# Editing a nanobody against a DUF424 family protein

Target, a DUF424 family protein from a Thermoplasmata archaeon: MIYVKVHKRQGHICAAACDEELLGETLEEEPYCVTIKNEFFGGELVDDEDKATSALFQRSSSLNLFGERAVALAIEAGCIDPDNVVRIKGVPHAQMFAI

Starting nanobody: QVQLVESGGGPVEAGGSLRLSCAASGRLSGNDLLAWFRQAPGKEREFLSVLNWLGGTLSIADSVKGRFTMSRDPAKITVYLQMNGLKPEDTAVYYCAAVDGLGPIRLANPGDYADWGQGTQVTVSS

In the starting model, the binder's CDR1 lay along target Glu28, Glu30 and Cys33, while CDR2 covered target Tyr32, His93, Gln95 and Phe97. CDR3 reached target Lys37, Phe40 and a strand surface bearing His7, Arg9, His12 and Cys14. Numbering is sequential along each chain and follows no antibody scheme, and all edits were to the binder.

Nothing was measured in a lab: every structure and outcome was computed.

## Variant 1

With tryptophan in place of Leu33 and arginine in place of Gly103, the binder showed a predicted loss in affinity relative to the starting design, which remained the running best. Leu33 in CDR1 had rested on target Phe97, and Gly103 in CDR3 had grazed target Cys14, Phe40 and Ser62. The variant could not be placed reliably, so crowding by the larger side chains was only a possible cause.

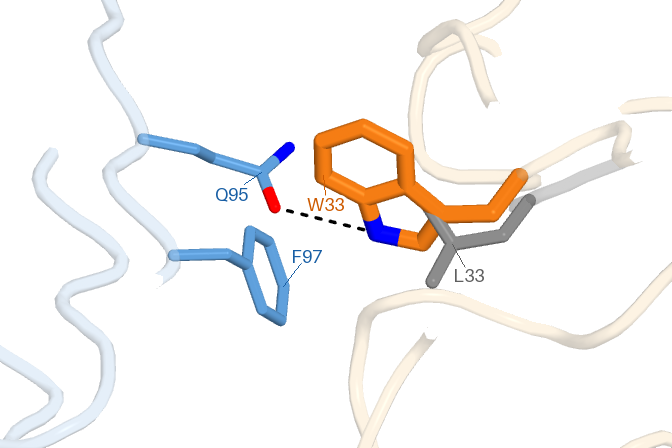
Tryptophan in place of Leu33, with the old side chain gray, the new one orange, and target Gln95 and Phe97 blue. Each close-up shows one of several predicted models, with close polar atoms joined by dashes; the text goes by what most predictions agree on, which may be fewer bonds.

## Variant 2

The variant with isoleucine in place of Arg27 and asparagine in place of Ser29, both in CDR1, was modelled as a compromised binder. Arg27 had formed salt bridges with target Glu28 and Glu30, while Ser29 had only brushed target Cys33 and Val34. No dependable pose emerged, but isoleucine cannot pair with an acid, which may have mattered.

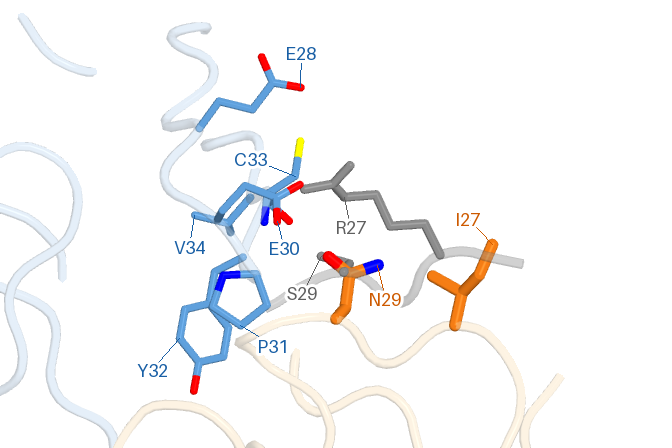
Isoleucine in place of Arg27 and asparagine in place of Ser29, with target Glu28, Glu30, Cys33 and Val34.

## Variant 3

Next to the running best, the variant with tyrosine in place of Ser29 and asparagine in place of Leu58 was predicted to bind better. Tyr29 only grazed target Cys33, and position 58 in CDR2 lost its packing against target Phe97, so the direct contacts did not explain the gain. Changes elsewhere may have helped: binder Asn31 met target Phe66, binder Asn52 hydrogen-bonded to target His93, and binder Leu54 reached target Ile88. Both edits were carried forward.

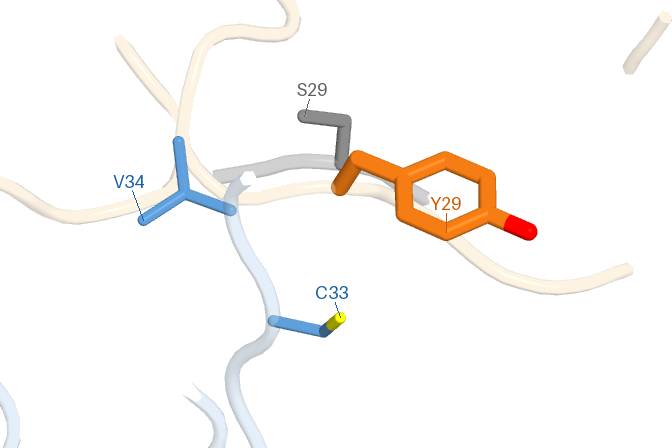
Tyrosine in place of Ser29, with target Cys33 and Val34.

## Variant 4

With leucine in place of Arg106 and alanine in place of Asp112, both in CDR3, computed affinity fell below the running best. Leucine kept the packing against target Arg9 and His12 and removed a positive charge close to that arginine, but a hydrogen bond to target Gln10 became simple packing. Ala112 lost the salt bridge to target Arg9, and binder Asn31 and Arg72 also lost hydrogen bonds. These polar losses plausibly outweighed both the relief of repulsion and new contacts elsewhere.

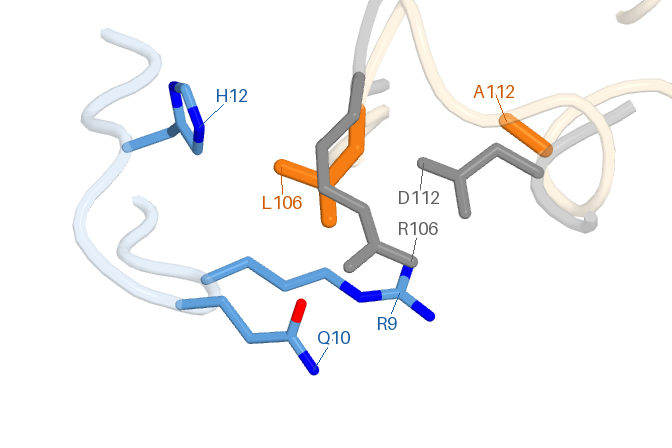
Leucine in place of Arg106 and alanine in place of Asp112, with target Arg9, Gln10 and His12.

## Variant 5

The variant with phenylalanine in place of Gly56 and arginine in place of Gly103 behaved in the model as a severely compromised binder. Gly56 in CDR2 had skimmed target Asn84 and Val86, as Gly103 had target Cys14 and Phe40. No reliable complex was obtained. Either site may have needed glycine's small size or backbone freedom.

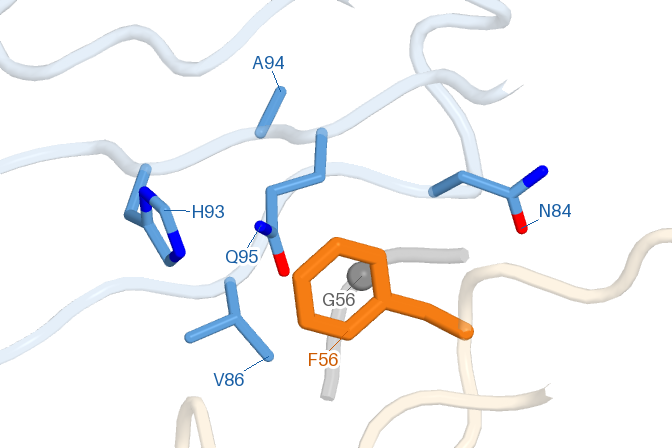
Phenylalanine in place of Gly56, with target Asn84, Val86 and His93.

## Variant 6

Against the running best, the variant with threonine in place of Asp100 and glycine in place of Leu102 was predicted to bind far worse. In CDR3, Asp100 had by now only marginal contact with target Lys37, whereas Leu102 had lain against target Lys37, Phe40 and Phe41. Losing that hydrophobic packing seemed the likelier cause, although the new pose was uncertain.

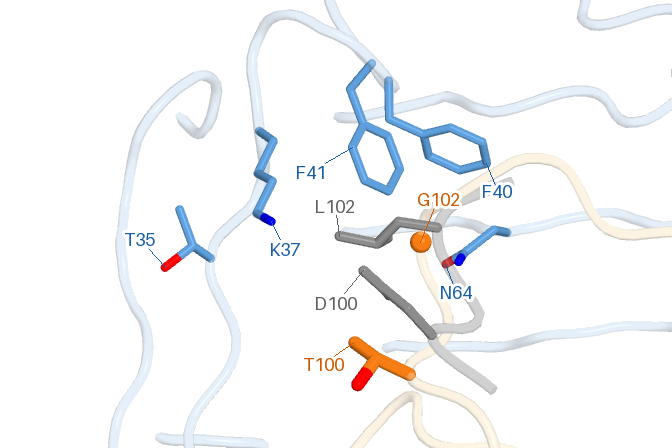
Threonine in place of Asp100 and glycine in place of Leu102, with target Lys37, Phe40 and Phe41.

## Variant 7

With serine in place of Leu54 and phenylalanine in place of Asn109, the binder showed a large predicted gain in affinity over the running best. Leu54 in CDR2 had nestled among target Tyr32, Phe66, Val86, Ile88 and His93; the small serine instead hydrogen-bonded to that tyrosine. In CDR3, Phe109 laid its ring against target His12, where asparagine had made no lasting contact.

The pose also shifted. Binder Gly30 moved its backbone hydrogen bond from target Cys33 to Pro31, binder Arg27 regained its salt bridge to target Glu30, and binder Asn31 left target Val34 and Asn64 for Tyr32. The gain could have come from either edit or from this reseating. Both edits were kept.

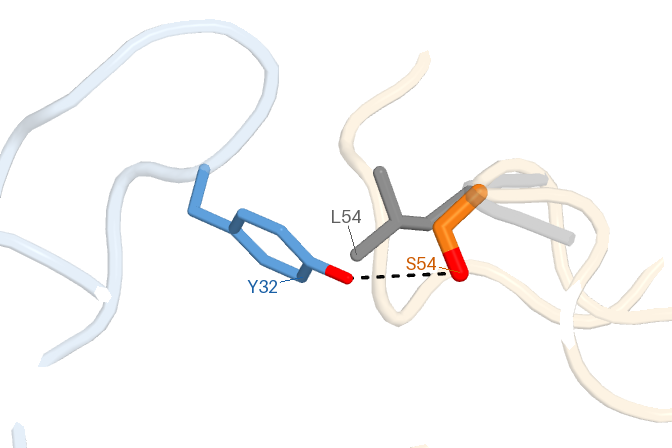
Serine in place of Leu54, with target Tyr32 and the old binder laid onto the new pose.

## Variant 8

The variant with serine in place of Tyr29 and alanine in place of Arg106 was modelled as a much weaker binder than the new running best. Tyr29 had come to rest on target Cys33, and Arg106 had lain along target Arg9 and His12 while hydrogen-bonding to Gln10. The shorter side chains probably gave up useful surface, though there was no trustworthy pose to confirm it.

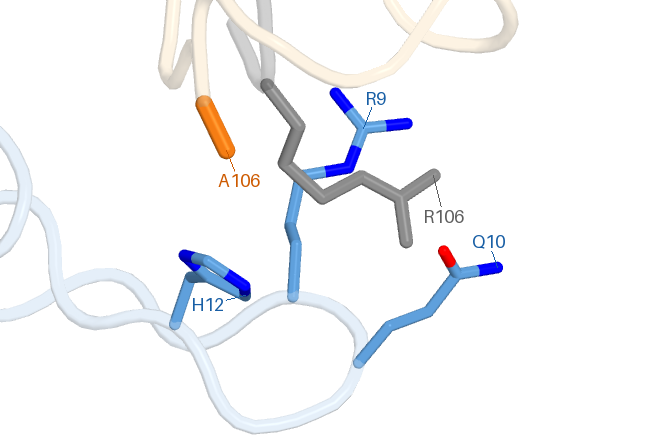
Alanine in place of Arg106, with target Arg9, Gln10 and His12.

## Variant 9

Next to the running best, the variant with alanine in place of Arg27 and glutamate in place of Asp112 was expected to bind far worse. Both original residues had made salt bridges, Arg27 to target Glu30 and Asp112 to target Arg9. Alanine removed one charge, and glutamate kept the other on a longer arm. The pose was unresolved, and either change could have been responsible.

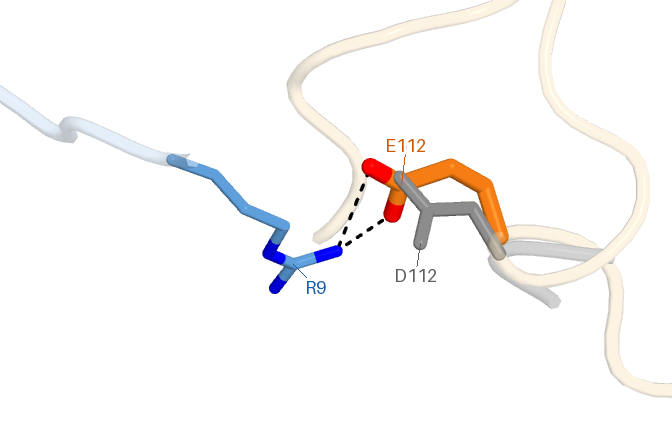
Glutamate in place of Asp112, with target Arg9.

## Variant 10

With glycine in place of Arg27 and arginine in place of Tyr29, the binder lost predicted affinity relative to the running best. The salt bridge to target Glu30 disappeared, and Arg29 merely brushed target Pro31 and Cys33, so an arginine two positions along did not replace it. New hydrogen bonds, from binder Asn52 to target Gln95 and from the binder's Gly101 backbone to target Asn64, apparently did not compensate.

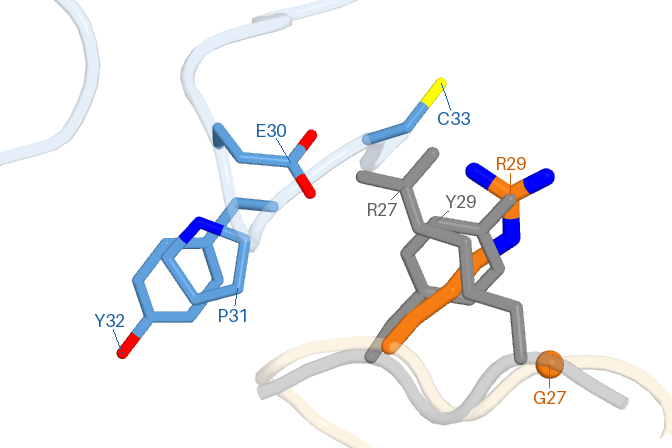
Glycine in place of Arg27 and arginine in place of Tyr29, with target Glu30, Pro31 and Cys33.

## Variant 11

The variant with leucine in place of Gly30 and asparagine in place of Leu102 behaved in the model as a badly compromised binder. Gly30 in CDR1 had bonded backbone to backbone with target Pro31, and Leu102 had sat against target Val34 and Phe66 in the shifted pose. The variant's placement was uncertain. Leucine may have disturbed the backbone pairing, and a polar amide would be a poor match for the hydrophobic patch.

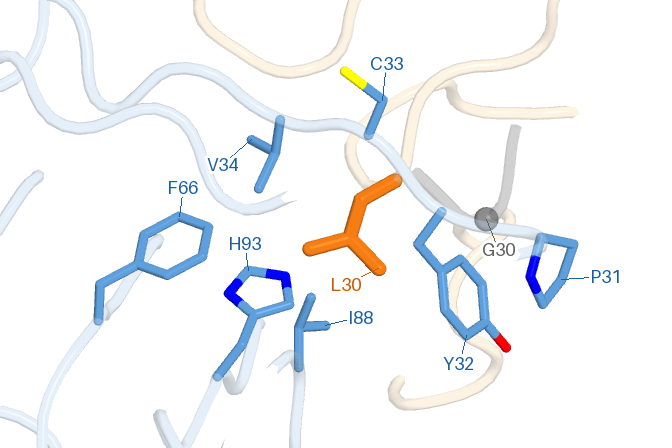
Leucine in place of Gly30, with target Pro31, Tyr32, Cys33 and Val34.

## Variant 12

Compared with the running best, the variant with methionine in place of Tyr29 and threonine in place of Arg106 was predicted to bind far worse. It gave no dependable pose. Flexible methionine may have been a poor substitute for the ring on target Cys33, or short, branched threonine may have lacked the reach to cover target Arg9, Gln10 and His12.

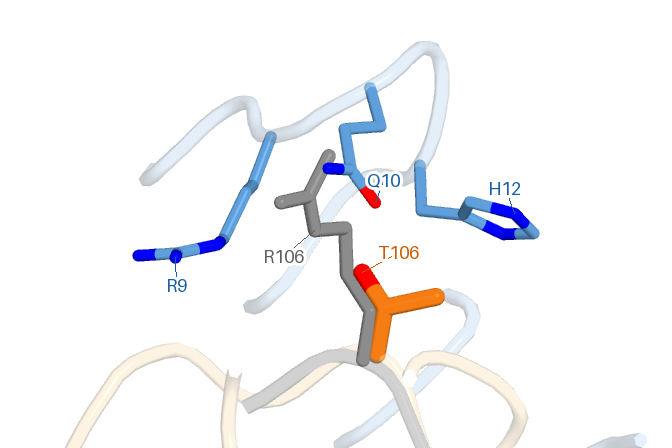
Threonine in place of Arg106, with target Arg9, Gln10 and His12.

## Variant 13

With lysine in place of Asn52 and alanine in place of Ser54, both in CDR2, the binder showed a computed gain in affinity over the running best. Asn52 had scarcely reached target Gln95, whereas the longer lysine hydrogen-bonded to it. Ala54 traded serine's hydrogen bond to target Tyr32 for packing against the same residue, suggesting that the hydroxyl was dispensable. Both edits were carried forward, with their separate contributions unknown.

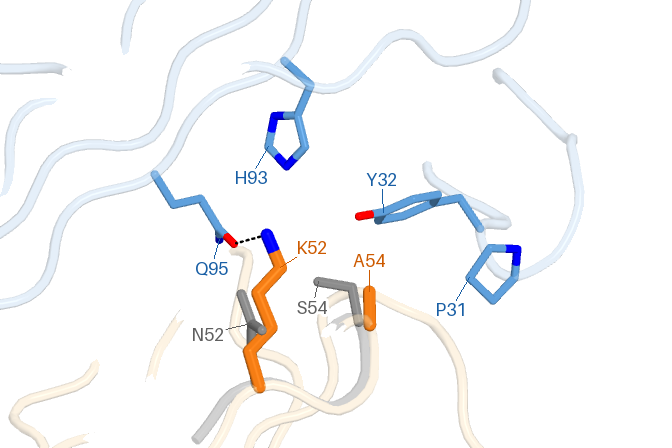
Lysine in place of Asn52 and alanine in place of Ser54, with target Tyr32, His93 and Gln95.

## Variant 14

The variant with alanine in place of Arg27 and leucine in place of Gly103 was modelled as a much poorer binder than the running best. Alanine could not keep the salt bridge to target Glu30, and leucine added bulk where glycine had just touched target Cys14, Phe40 and Asn64. Without a reliable structure, lost charge pairing and crowding both remained plausible.

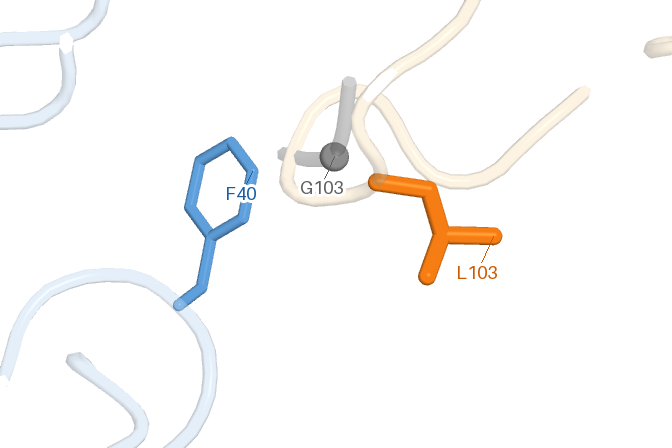
Leucine in place of Gly103, with target Phe40.

## Variant 15

Next to the running best, the variant with proline in place of Ser59 and phenylalanine in place of Leu102 was predicted to bind far worse. Ser59 in CDR2 had leaned on target Ile99, and Leu102 on target Val34 and Phe66. The new complex could not be placed with confidence. Proline may have distorted the backbone, or the rigid ring may not have fitted the space leucine filled.

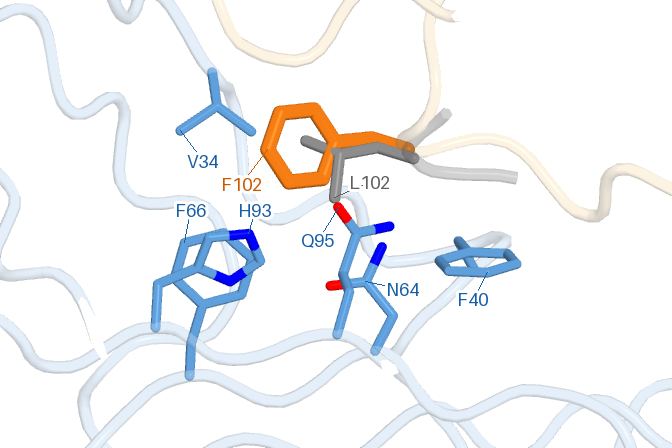
Phenylalanine in place of Leu102, with target Val34, Phe40 and Phe66.

## Variant 16

With asparagine in place of Pro104 and tyrosine in place of Arg106, both in CDR3, predicted affinity dropped below the running best. Asn104 kept the backbone hydrogen bond to target Arg9 and the packing against target Cys14 and Phe40, but lost target His7. Tyr106 removed the like-charge pairing, bonded to the backbone of target Arg9 and packed against target Arg9, His12 and Ala98. Although CDR3 gained backbone hydrogen bonds, binder Phe47 and Ser59 both left target Ile99, which may have contributed to the decline.

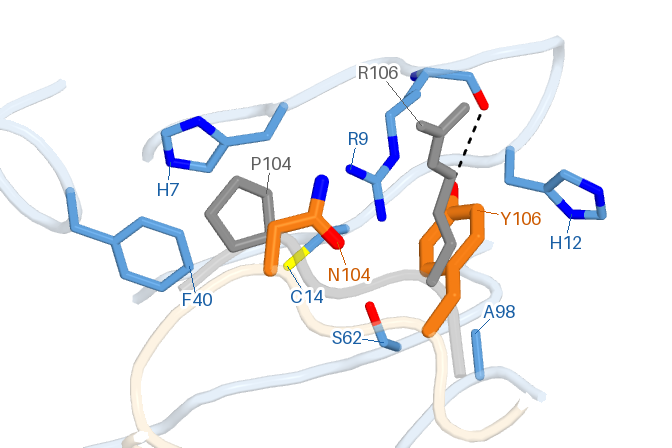
Asparagine in place of Pro104 and tyrosine in place of Arg106, with target His7, Arg9, His12, Cys14 and Phe40.

## Variant 17

The variant with serine in place of Tyr29 and alanine in place of Arg106, now made from variant 13, was modelled as a severely compromised binder. Ser29 hydrogen-bonded to the backbone of target Cys33, and Ala106 touched target Arg9 and Gln10 but no longer His12. Nearby, binder Pro104 lost its backbone bond to target Arg9 and its packing against target Cys14. A long residue at 106 may help seat this loop, though the paired edit left that unproven.

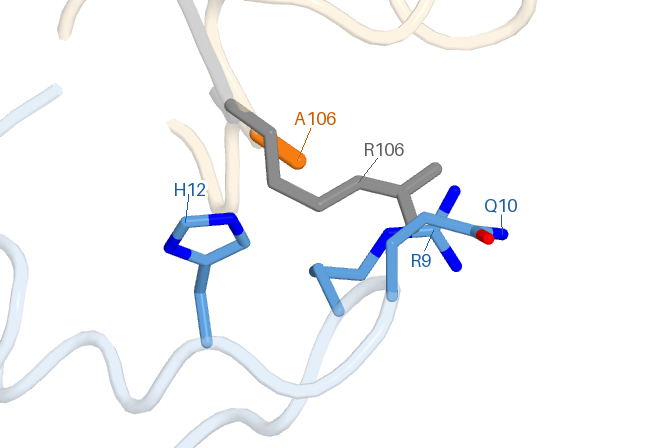
Alanine in place of Arg106, with target Arg9, Gln10 and His12.

## Variant 18

Against the running best, the variant with isoleucine in place of Asn31 and tyrosine in place of Pro104 was predicted to bind far worse. Asn31 in CDR1 had rested on target Tyr32 and hydrogen-bonded to target His93 and Gln95; isoleucine offered only packing, against target Val34 and His93. Tyr104 spread onto target His12 and bonded to its backbone, but lost the backbone bond to target Arg9. Binder Leu102 also left target Val34 and picked up Phe41. The added packing apparently could not replace the original hydrogen bonds or proline's rigidity.

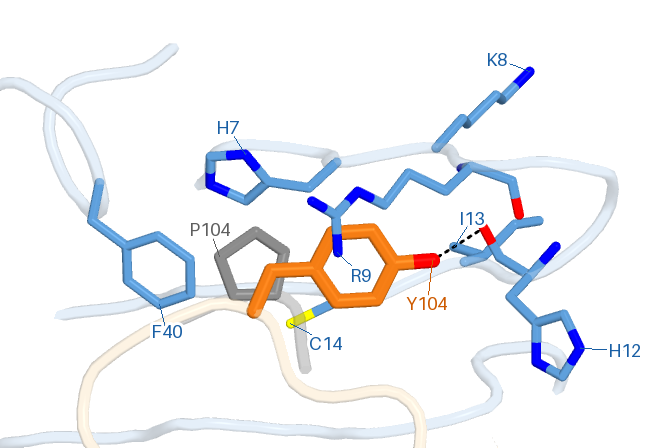
Tyrosine in place of Pro104, with target His7, Arg9, His12, Cys14 and Phe40.

## The best design

Variant 13 was the overall best, with a confidently modelled interface and far better predicted binding than the start. It carried tyrosine in place of Ser29, lysine in place of Asn52, alanine in place of Leu54, asparagine in place of Leu58 and phenylalanine in place of Asn109.

Final sequence: QVQLVESGGGPVEAGGSLRLSCAASGRLYGNDLLAWFRQAPGKEREFLSVLKWAGGTNSIADSVKGRFTMSRDPAKITVYLQMNGLKPEDTAVYYCAAVDGLGPIRLAFPGDYADWGQGTQVTVSS

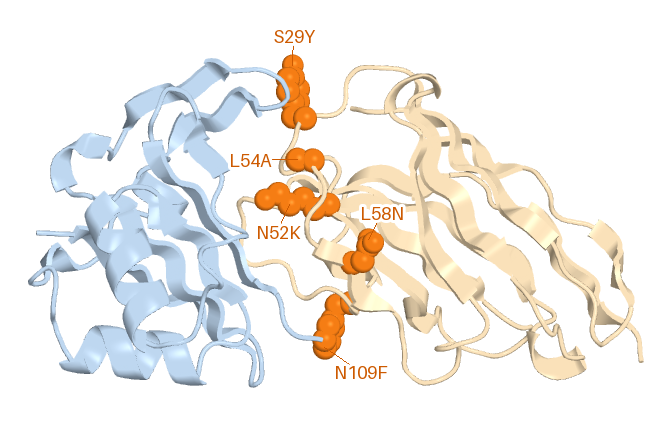
The whole final complex, with the target pale blue, the binder pale orange and side chains that differ from the start as orange spheres.

## What this target wants

Because every edit came paired with another, preferences at single positions are inferences. In CDR1, the predictions favored arginine at 27 opposite target Glu30, tyrosine at 29 on target Cys33, glycine at 30 against the backbone of target Pro31, and asparagine at 31 bonding to target His93 and Gln95. In CDR2, they favored a long hydrogen-bond donor at 52 for target Gln95 and a small residue at 54 beside target Tyr32.

In CDR3, they favored leucine at 102 on target Val34 and Phe66, followed by glycine at 103 and proline at 104 near target Cys14 and Phe40. Target Arg9 and His12 were best served by aspartate at 112, an aromatic ring at 109 and, despite the like charge, arginine at 106. Binder Leu33, Phe47, Ser59 and Leu107 completed the interface over target Phe97 and Ile99.

The predictions argued against removing the salt bridges, adding bulk at glycines 30, 56 and 103, and replacing Leu102, Pro104 or Arg106, even where a substitute made new contacts.